Q: How can a small helical binder grip a surface where exposed nonpolar side chains lie among charged groups and polar loops? That is the problem at this site on a DsrE family protein from Micrococcales.

The target sequence is: MSEQNKIAVVIYEPASGDISRVYRGLKTAAEFVEAGDDVAIVFDGSGVEALAALTDTSNPLHALLTSLKDDVRGACAYCATGHKVKDQLVAGGWPLLDQAAGEASIRDLVNEGRQVLNY

The starting minibinder, 91 residues long, is: SLKEEFMREKRRRMRAKWEELLSRKNEPDWTEENVERMIPEFFVELKEALREIADRMSPEDRREMYDHLDQYRDIMIGSFHDFIRLERRNQ

In silico complex, binder last:
């Protein structure tokens, strides 16, 4: 069966955490994108800090994130406020997700028929 | 601290290198193979530039900082490889 996969890559790993885990999430997303699959990338929880850190050109993942920009659905709005990165993410053009009472809706990703891969 | 000085200098040099590589993305030799070769060469130069700072650290801290650079080199190679491939699909 040659059906298009539908996936979500949800990144929770904080900026202070393991950069290799953020990398594995983005690299997995890139693999599906390259294959022509339907990919949504979401930064949730502490992962909103990782997105903010990746906008810095000194970050080794900056270029890869840039190539995936159109596949990034966004970052949790409530989390971005709580982690004090909201203004930075808005300035970078990243959508803030608030469909679940001010938070990103993981249920929406499942309702879209996506397999959800957590990082 | 010495770790903060090391990291600040590392970030400055990495930022400059990323900007250089990206500014050359339309050149004929901007290929996965050439860039993947250039990144390890850059990290050799980076280690040399940071050696004076690293030499003032304890042996444990120096090892930690060099392990950090090796991790960044490996990640930079992989992520830039994917970046080049994705950018080329749009051209």
């Amino acid at each position: 069966m040659s059906e298009q996969n539908k996936i979500a890559v949800v990144i929770y790993e904080p900026a202070s955490g393991d950069i290799s885990r953020v990398y594995r999430g983005l690299k997995t997303a890139a693999e599906f994108v390259e294959a022509g699959d339907d990919v949504a990338i979401v930064f949730d929880g502490s992962g909103v800090e990782a997105l903010a850190a990746l906008t810095d050109t000194s970050n080794p993942l900056h270029a890869l994130l840039t190539s995936l920009k159109d596949d990034v659905r966004g970052a949790c709005a409530y989390c971005a406020t709580g982690h004090k990165v909201k203004d930075q993410l808005v300035a970078g053009g990243w959508p803030l997700l608030d469909q679940a009472a001010g938070e990103a809706s993981i249920r929406d990703l499942v309702n879209e028929g996506r397999q959800v891969l957590n990082y | 601290s010495l770790k903060e000085e090391f990291m600040r200098e590392k970030r400055r040099r990495m930022r400059a290198k990323w900007e250089e590589l990206l500014s050359r993305k339309n050149e004929p030799d901007w290929t996965e193979e050439n860039v993947e070769r250039m990144i390890p060469e850059f990290f050799v130069e980076l280690k040399e530039a940071l050696r004076e700072i690293a030499d003032r650290m304890s042996p444990e801290d120096r090892r930690e900082m060099y392990d950090h650079l090796d991790q960044y080199r490996d990640i930079m190679i992989g992520s830039f490889h994917d970046f080049i491939r994705l950018e080329r699909r749009n051209q």

A: It has to cover the nonpolar surface without leaving buried polar groups short of partners. The binder's helix 1 faces the target loop around Thr57, while its helix 3 runs across the neighbouring target helices. All structures and binding effects here come from computation, not experiment.

Q: What happens when the binder takes the mutations W18K and R85N together?

A: The pair is predicted to be strongly deleterious. In the starting baseline, Trp18 on helix 1 rests against target Thr57 and Ala63, and Arg85 on helix 3 forms a salt bridge with target Glu34. The candidate has no reliable bound pose, and neither mutation can be blamed alone.

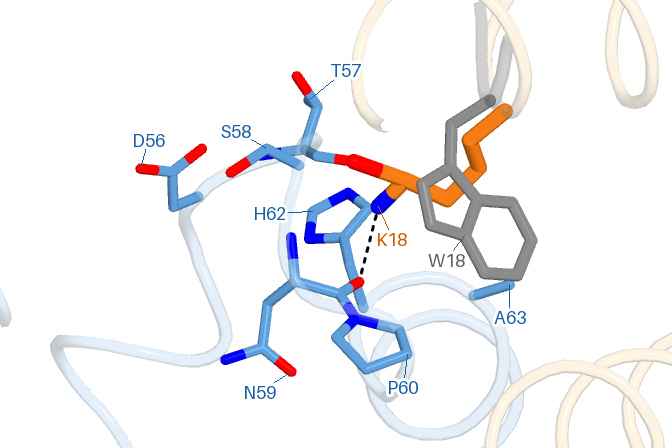
W18K beside target Thr57, His62 and Ala63, with the old side chain gray, the new one orange and target residues blue. These views use one predicted model apiece and draw its polar contacts as dashes; the description keeps to bonds found in a majority of the models.

Q: And R85V by itself?

A: It is predicted to be neutral, so the baseline stays. Val85 gives up the salt bridge but still touches target Glu34, and binder Phe83 gains contact with target Thr66. The charge pair appears dispensable here.

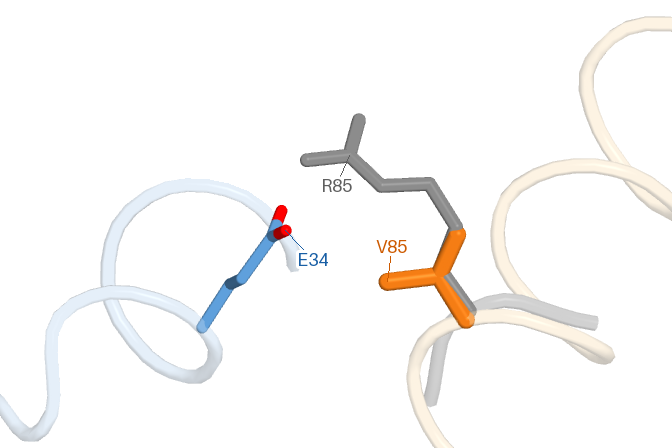
R85V beside target Glu34.

Q: How does R85H compare?

A: Histidine is predicted to be deleterious. Arginine's bridge to target Glu34 gives way to an uncertain pose. Since valine is tolerated, lost charge alone is an unlikely cause, and the ring may fit poorly.

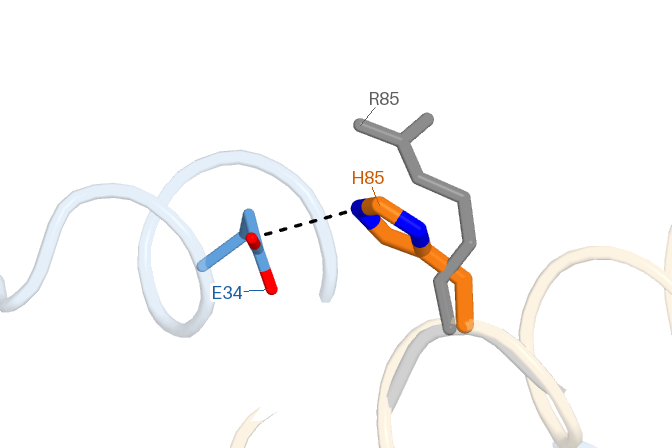
R85H with target Glu34.

Q: What about S79W, also on helix 3?

A: That mutation is predicted to be strongly deleterious. Ser79 hydrogen-bonds to the backbone of target Pro60 and sits against target Leu61. The candidate cannot be placed with confidence, plausibly because an indole is too large for so close an approach.

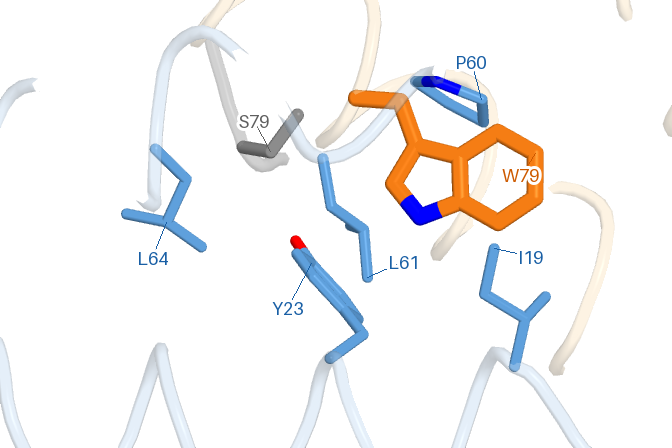
S79W among target Tyr23, Pro60, Leu61 and Leu64.

Q: What does R85Y do?

A: Tyrosine is predicted to be deleterious, with no dependable pose. Like histidine, it replaces the flexible partner of target Glu34 with a rigid ring, which suggests that shape matters at this position.

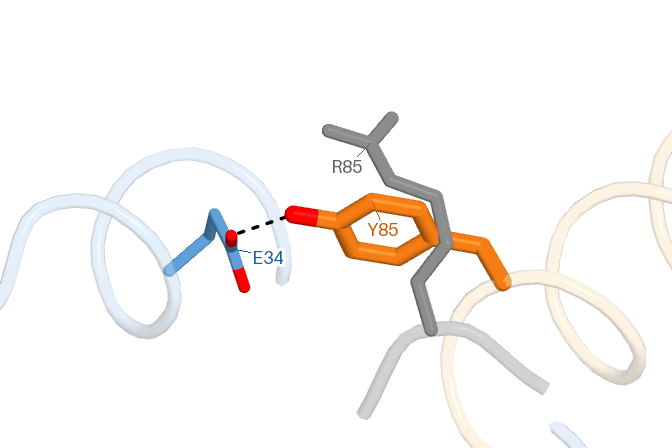
R85Y next to target Glu34.

Q: How does L86P fare?

A: This candidate is predicted to be strongly deleterious. Leu86 lies against target Ser67 and Leu68, whereas the proline's contacts are uncertain. Proline lacks the backbone amide hydrogen that a helix uses, so it probably distorts helix 3.

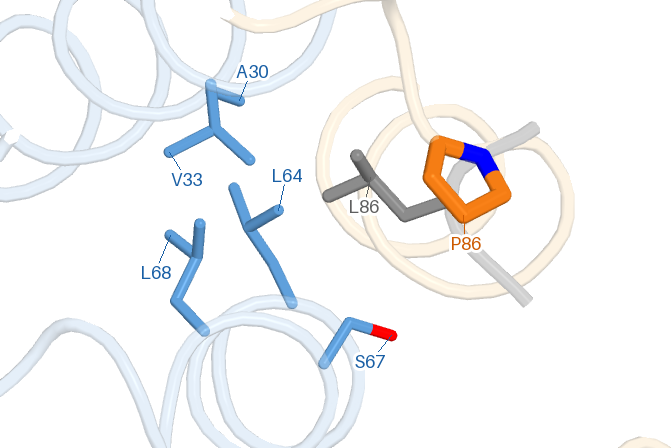
L86P laid onto the earlier design's pose, near target Val33, Ser67 and Leu68.

Q: And S79A?

A: Alanine is predicted to be deleterious, though less so than tryptophan. It removes the hydroxyl that bonds to the backbone of target Pro60, and no clear pose emerges. Together, the two mutations suggest a need for both small size and a hydrogen-bond donor.

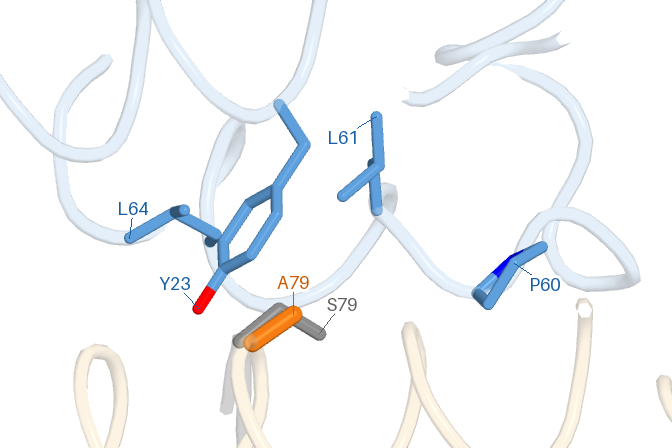
S79A near target Tyr23, Pro60, Leu61 and Leu64.

Q: On helix 1, what comes of R15E?

A: The reversal is predicted to be deleterious. Arg15 forms a salt bridge with target Asp56 and lies along Thr57 and Ser58 in the same loop, while Glu15 keeps only Ser58. Binder Arg11 takes over the bridge, evidently without making up the loss. Farther away, binder Asp82 gains contact with target Ala30, and binder Arg89 loses its packing against target Glu34.

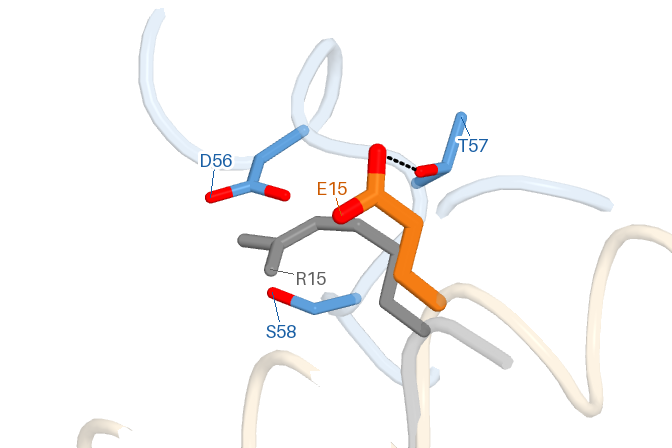
R15E facing target Asp56, Thr57 and Ser58.

Q: What if the mutation is R15L?

A: Leucine is predicted to be strongly deleterious, and the pose becomes unreliable. It cannot pair with target Asp56. Both replacements suggest that this polar loop suits arginine's reach and positive charge.

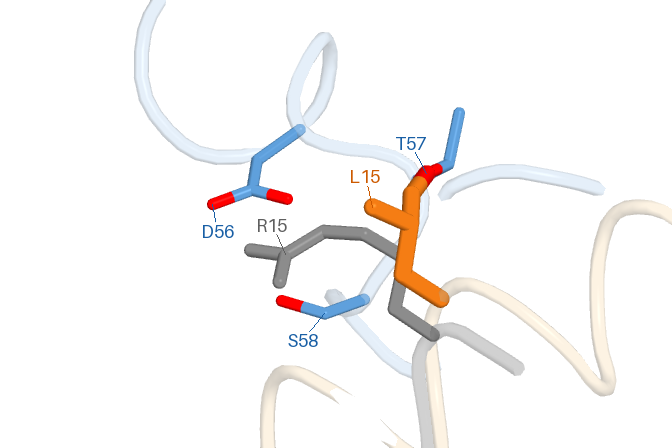
R15L by target Asp56, Thr57 and Ser58.

Q: What about R11D, one helical turn away?

A: It is predicted to be strongly beneficial and becomes the baseline. Arg11 and Asp11 both touch target Ser58, so the contacts do not explain the gain. One possibility is that aspartate eases repulsion within a very basic stretch of helix 1.

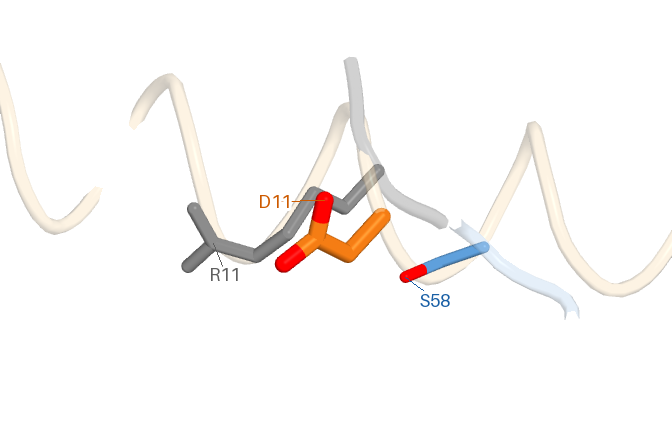
R11D alongside target Ser58.

Q: With Asp11 in place, how do Q71N and F80M fare?

A: Together they are predicted to be deleterious. On helix 3, Gln71 touches target Ile19 and hydrogen-bonds to target Ser20, while Phe80 covers target Ala63. The shorter Asn71 and flexible Met80 only graze those sites. Either loss could be responsible.

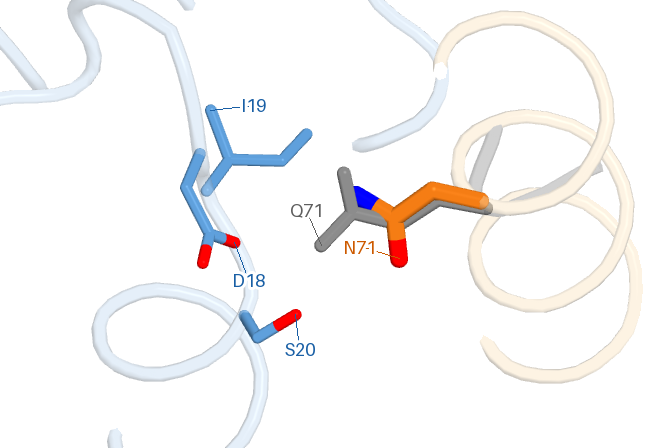
Q71N near target Asp18, Ile19 and Ser20.

Q: What is the effect of W18T?

A: Threonine is predicted to be beneficial and is carried forward. In the baseline, Trp18 spreads over target Thr57, His62 and Ala63. Thr18 keeps only Thr57 but adds a hydrogen bond to its backbone, and binder Glu19 now touches and hydrogen-bonds to that residue too. Polar pairing seems to suit this loop better than bulk.

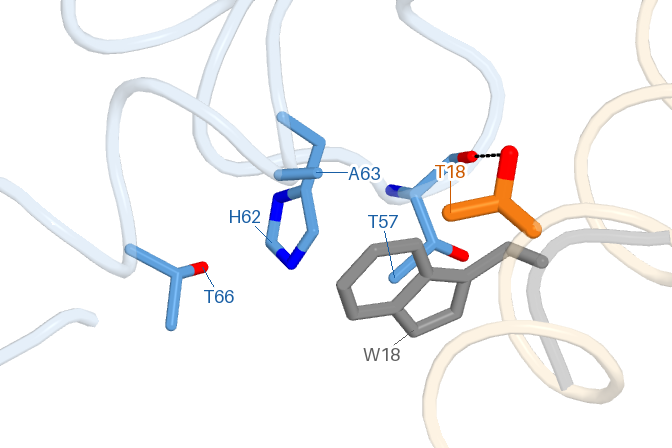
W18T with target Thr57, His62, Ala63 and Thr66.

Q: And N90K, near the end of helix 3?

A: This one is predicted to be neutral and is not kept. Asn90 has no lasting contact, whereas Lys90 reaches the backbone of target Ser67 with a hydrogen bond. Binder Leu86 also picks up target Ala30. The new bond may do little more than replace one to water.

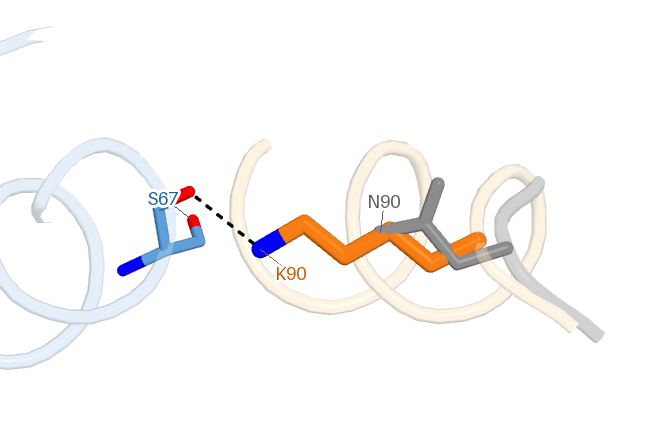
N90K beside target Ser67.

Q: What happens when D82L accompanies N90K?

A: The combination is predicted to be beneficial, and both mutations enter the baseline. Asp82 forms a salt bridge with target Lys27 and touches target Leu64. Leu82 instead nestles against the target's Lys27, Ala30 and Leu64, while Lys90 again bonds to the backbone of target Ser67. Binder Ile75 gains target Ser20 and binder Leu86 gains target Val33, though binder Gln71 loses its bond to Ser20.

Since N90K alone is neutral, the gain points to Leu82, at least alongside Lys90. Counting the hydrocarbon stem of target Lys27, this patch is largely nonpolar, which probably favors leucine.

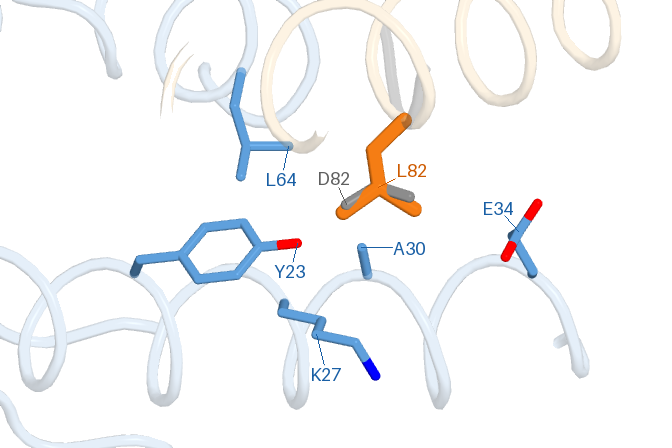
D82L among target Lys27, Ala30 and Leu64.

Q: How does a candidate with L22K and M76I do?

A: It is predicted to be deleterious. On helix 1, Leu22 only brushes target His62 and Ala63, while Lys22 lies against His62 and hydrogen-bonds to it. On helix 3, Ile76 largely loses the contact that Met76 makes with target Pro60. Despite some new contacts elsewhere, binder Thr18 and Glu19 also stop resting on target Thr57, and Glu19 loses its bond there. The cost could come from either mutation.

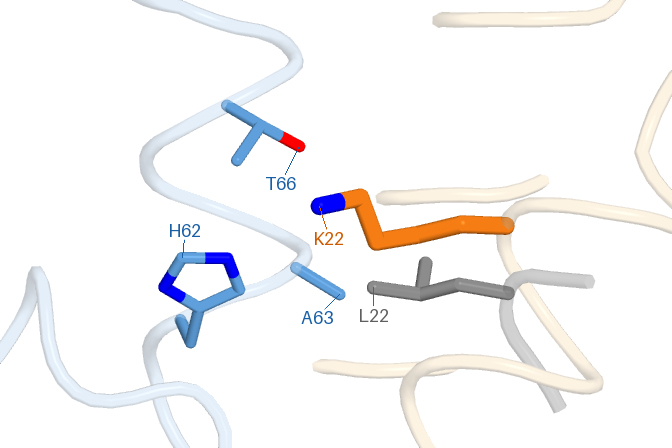
L22K near target His62, Ala63 and Thr66.

Q: What about L86S?

A: Serine is predicted to be neutral, so leucine stays. Leu86 contacts the target's Val33, Glu34, Ser67 and Leu68, while Ser86 hardly reaches Ser67, and a few other packing contacts go too. A new salt bridge from binder Arg89 to target Glu34, and contact between binder Phe83 and target Thr66, may compensate. This tolerance supports the idea that proline's problem lies in the backbone.

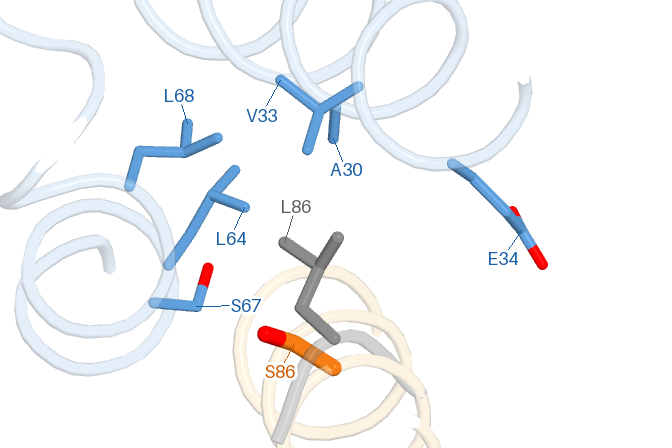
L86S facing target Val33, Glu34, Ser67 and Leu68.

Q: And L22H with R85N?

A: These mutations are predicted to be deleterious together. Unlike the loosely placed Leu22, His22 meets target Ala63 and hydrogen-bonds to target Thr66. Asn85 loses arginine's bridge and most of its contact with target Glu34. Binder Glu87 gains a bond to target Ser67, but binder Ser79 loses one to the backbone of target Leu64. R85N occurs in two deleterious pairs but never alone, so its share is unclear.

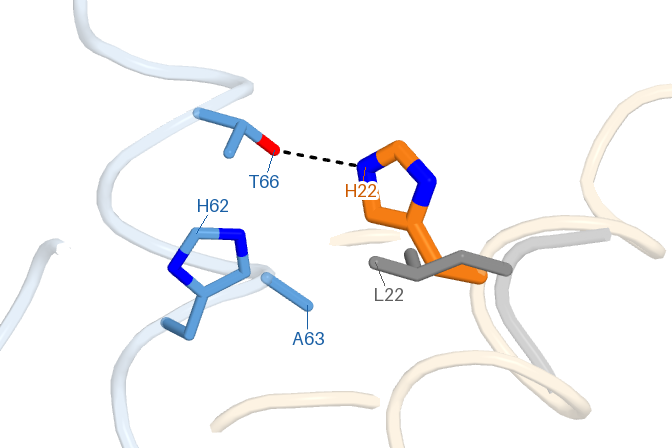
L22H beside target His62, Ala63 and Thr66.

Q: Which candidate ranks best overall?

A: The one carrying R11D, W18T, D82L and N90K, a set predicted to be strongly beneficial relative to the start, with a confidently modelled interface.

Its sequence is: SLKEEFMREKDRRMRAKTEELLSRKNEPDWTEENVERMIPEFFVELKEALREIADRMSPEDRREMYDHLDQYRDIMIGSFHLFIRLERRKQ

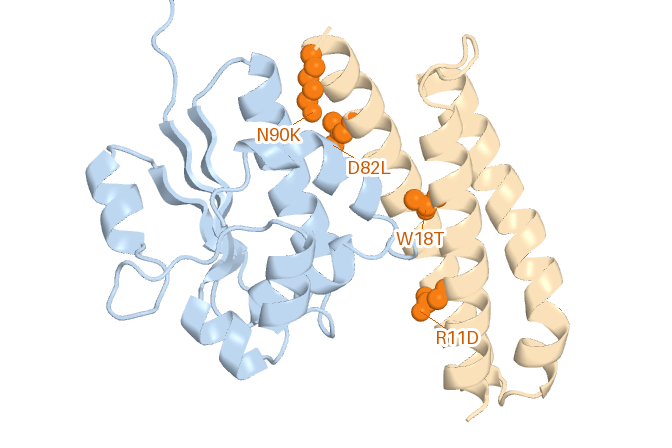
The whole final complex, with the target pale blue, the binder pale orange and side chains that differ from the start as orange spheres.

Q: What does this target want from a binder?

A: On helix 1, the predictions favor polar side chains facing the target loop: Arg15 for target Asp56, Thr18 and Glu19 for target Thr57, and aspartate over arginine at position 11. On helix 3, they favor a small hydrogen-bond donor, Ser79, against the target backbone, and nonpolar Leu82 against the target's Lys27, Ala30 and Leu64. Binder Tyr72, Ile75, Met76, Phe80 and Phe83 supply the surrounding packing, though none is varied alone.

Binder positions 85, 86 and 90 allow some latitude. The predictions argue against rings at 85, proline at 86, bulk or loss of the hydroxyl at 79, and glutamate or leucine at 15.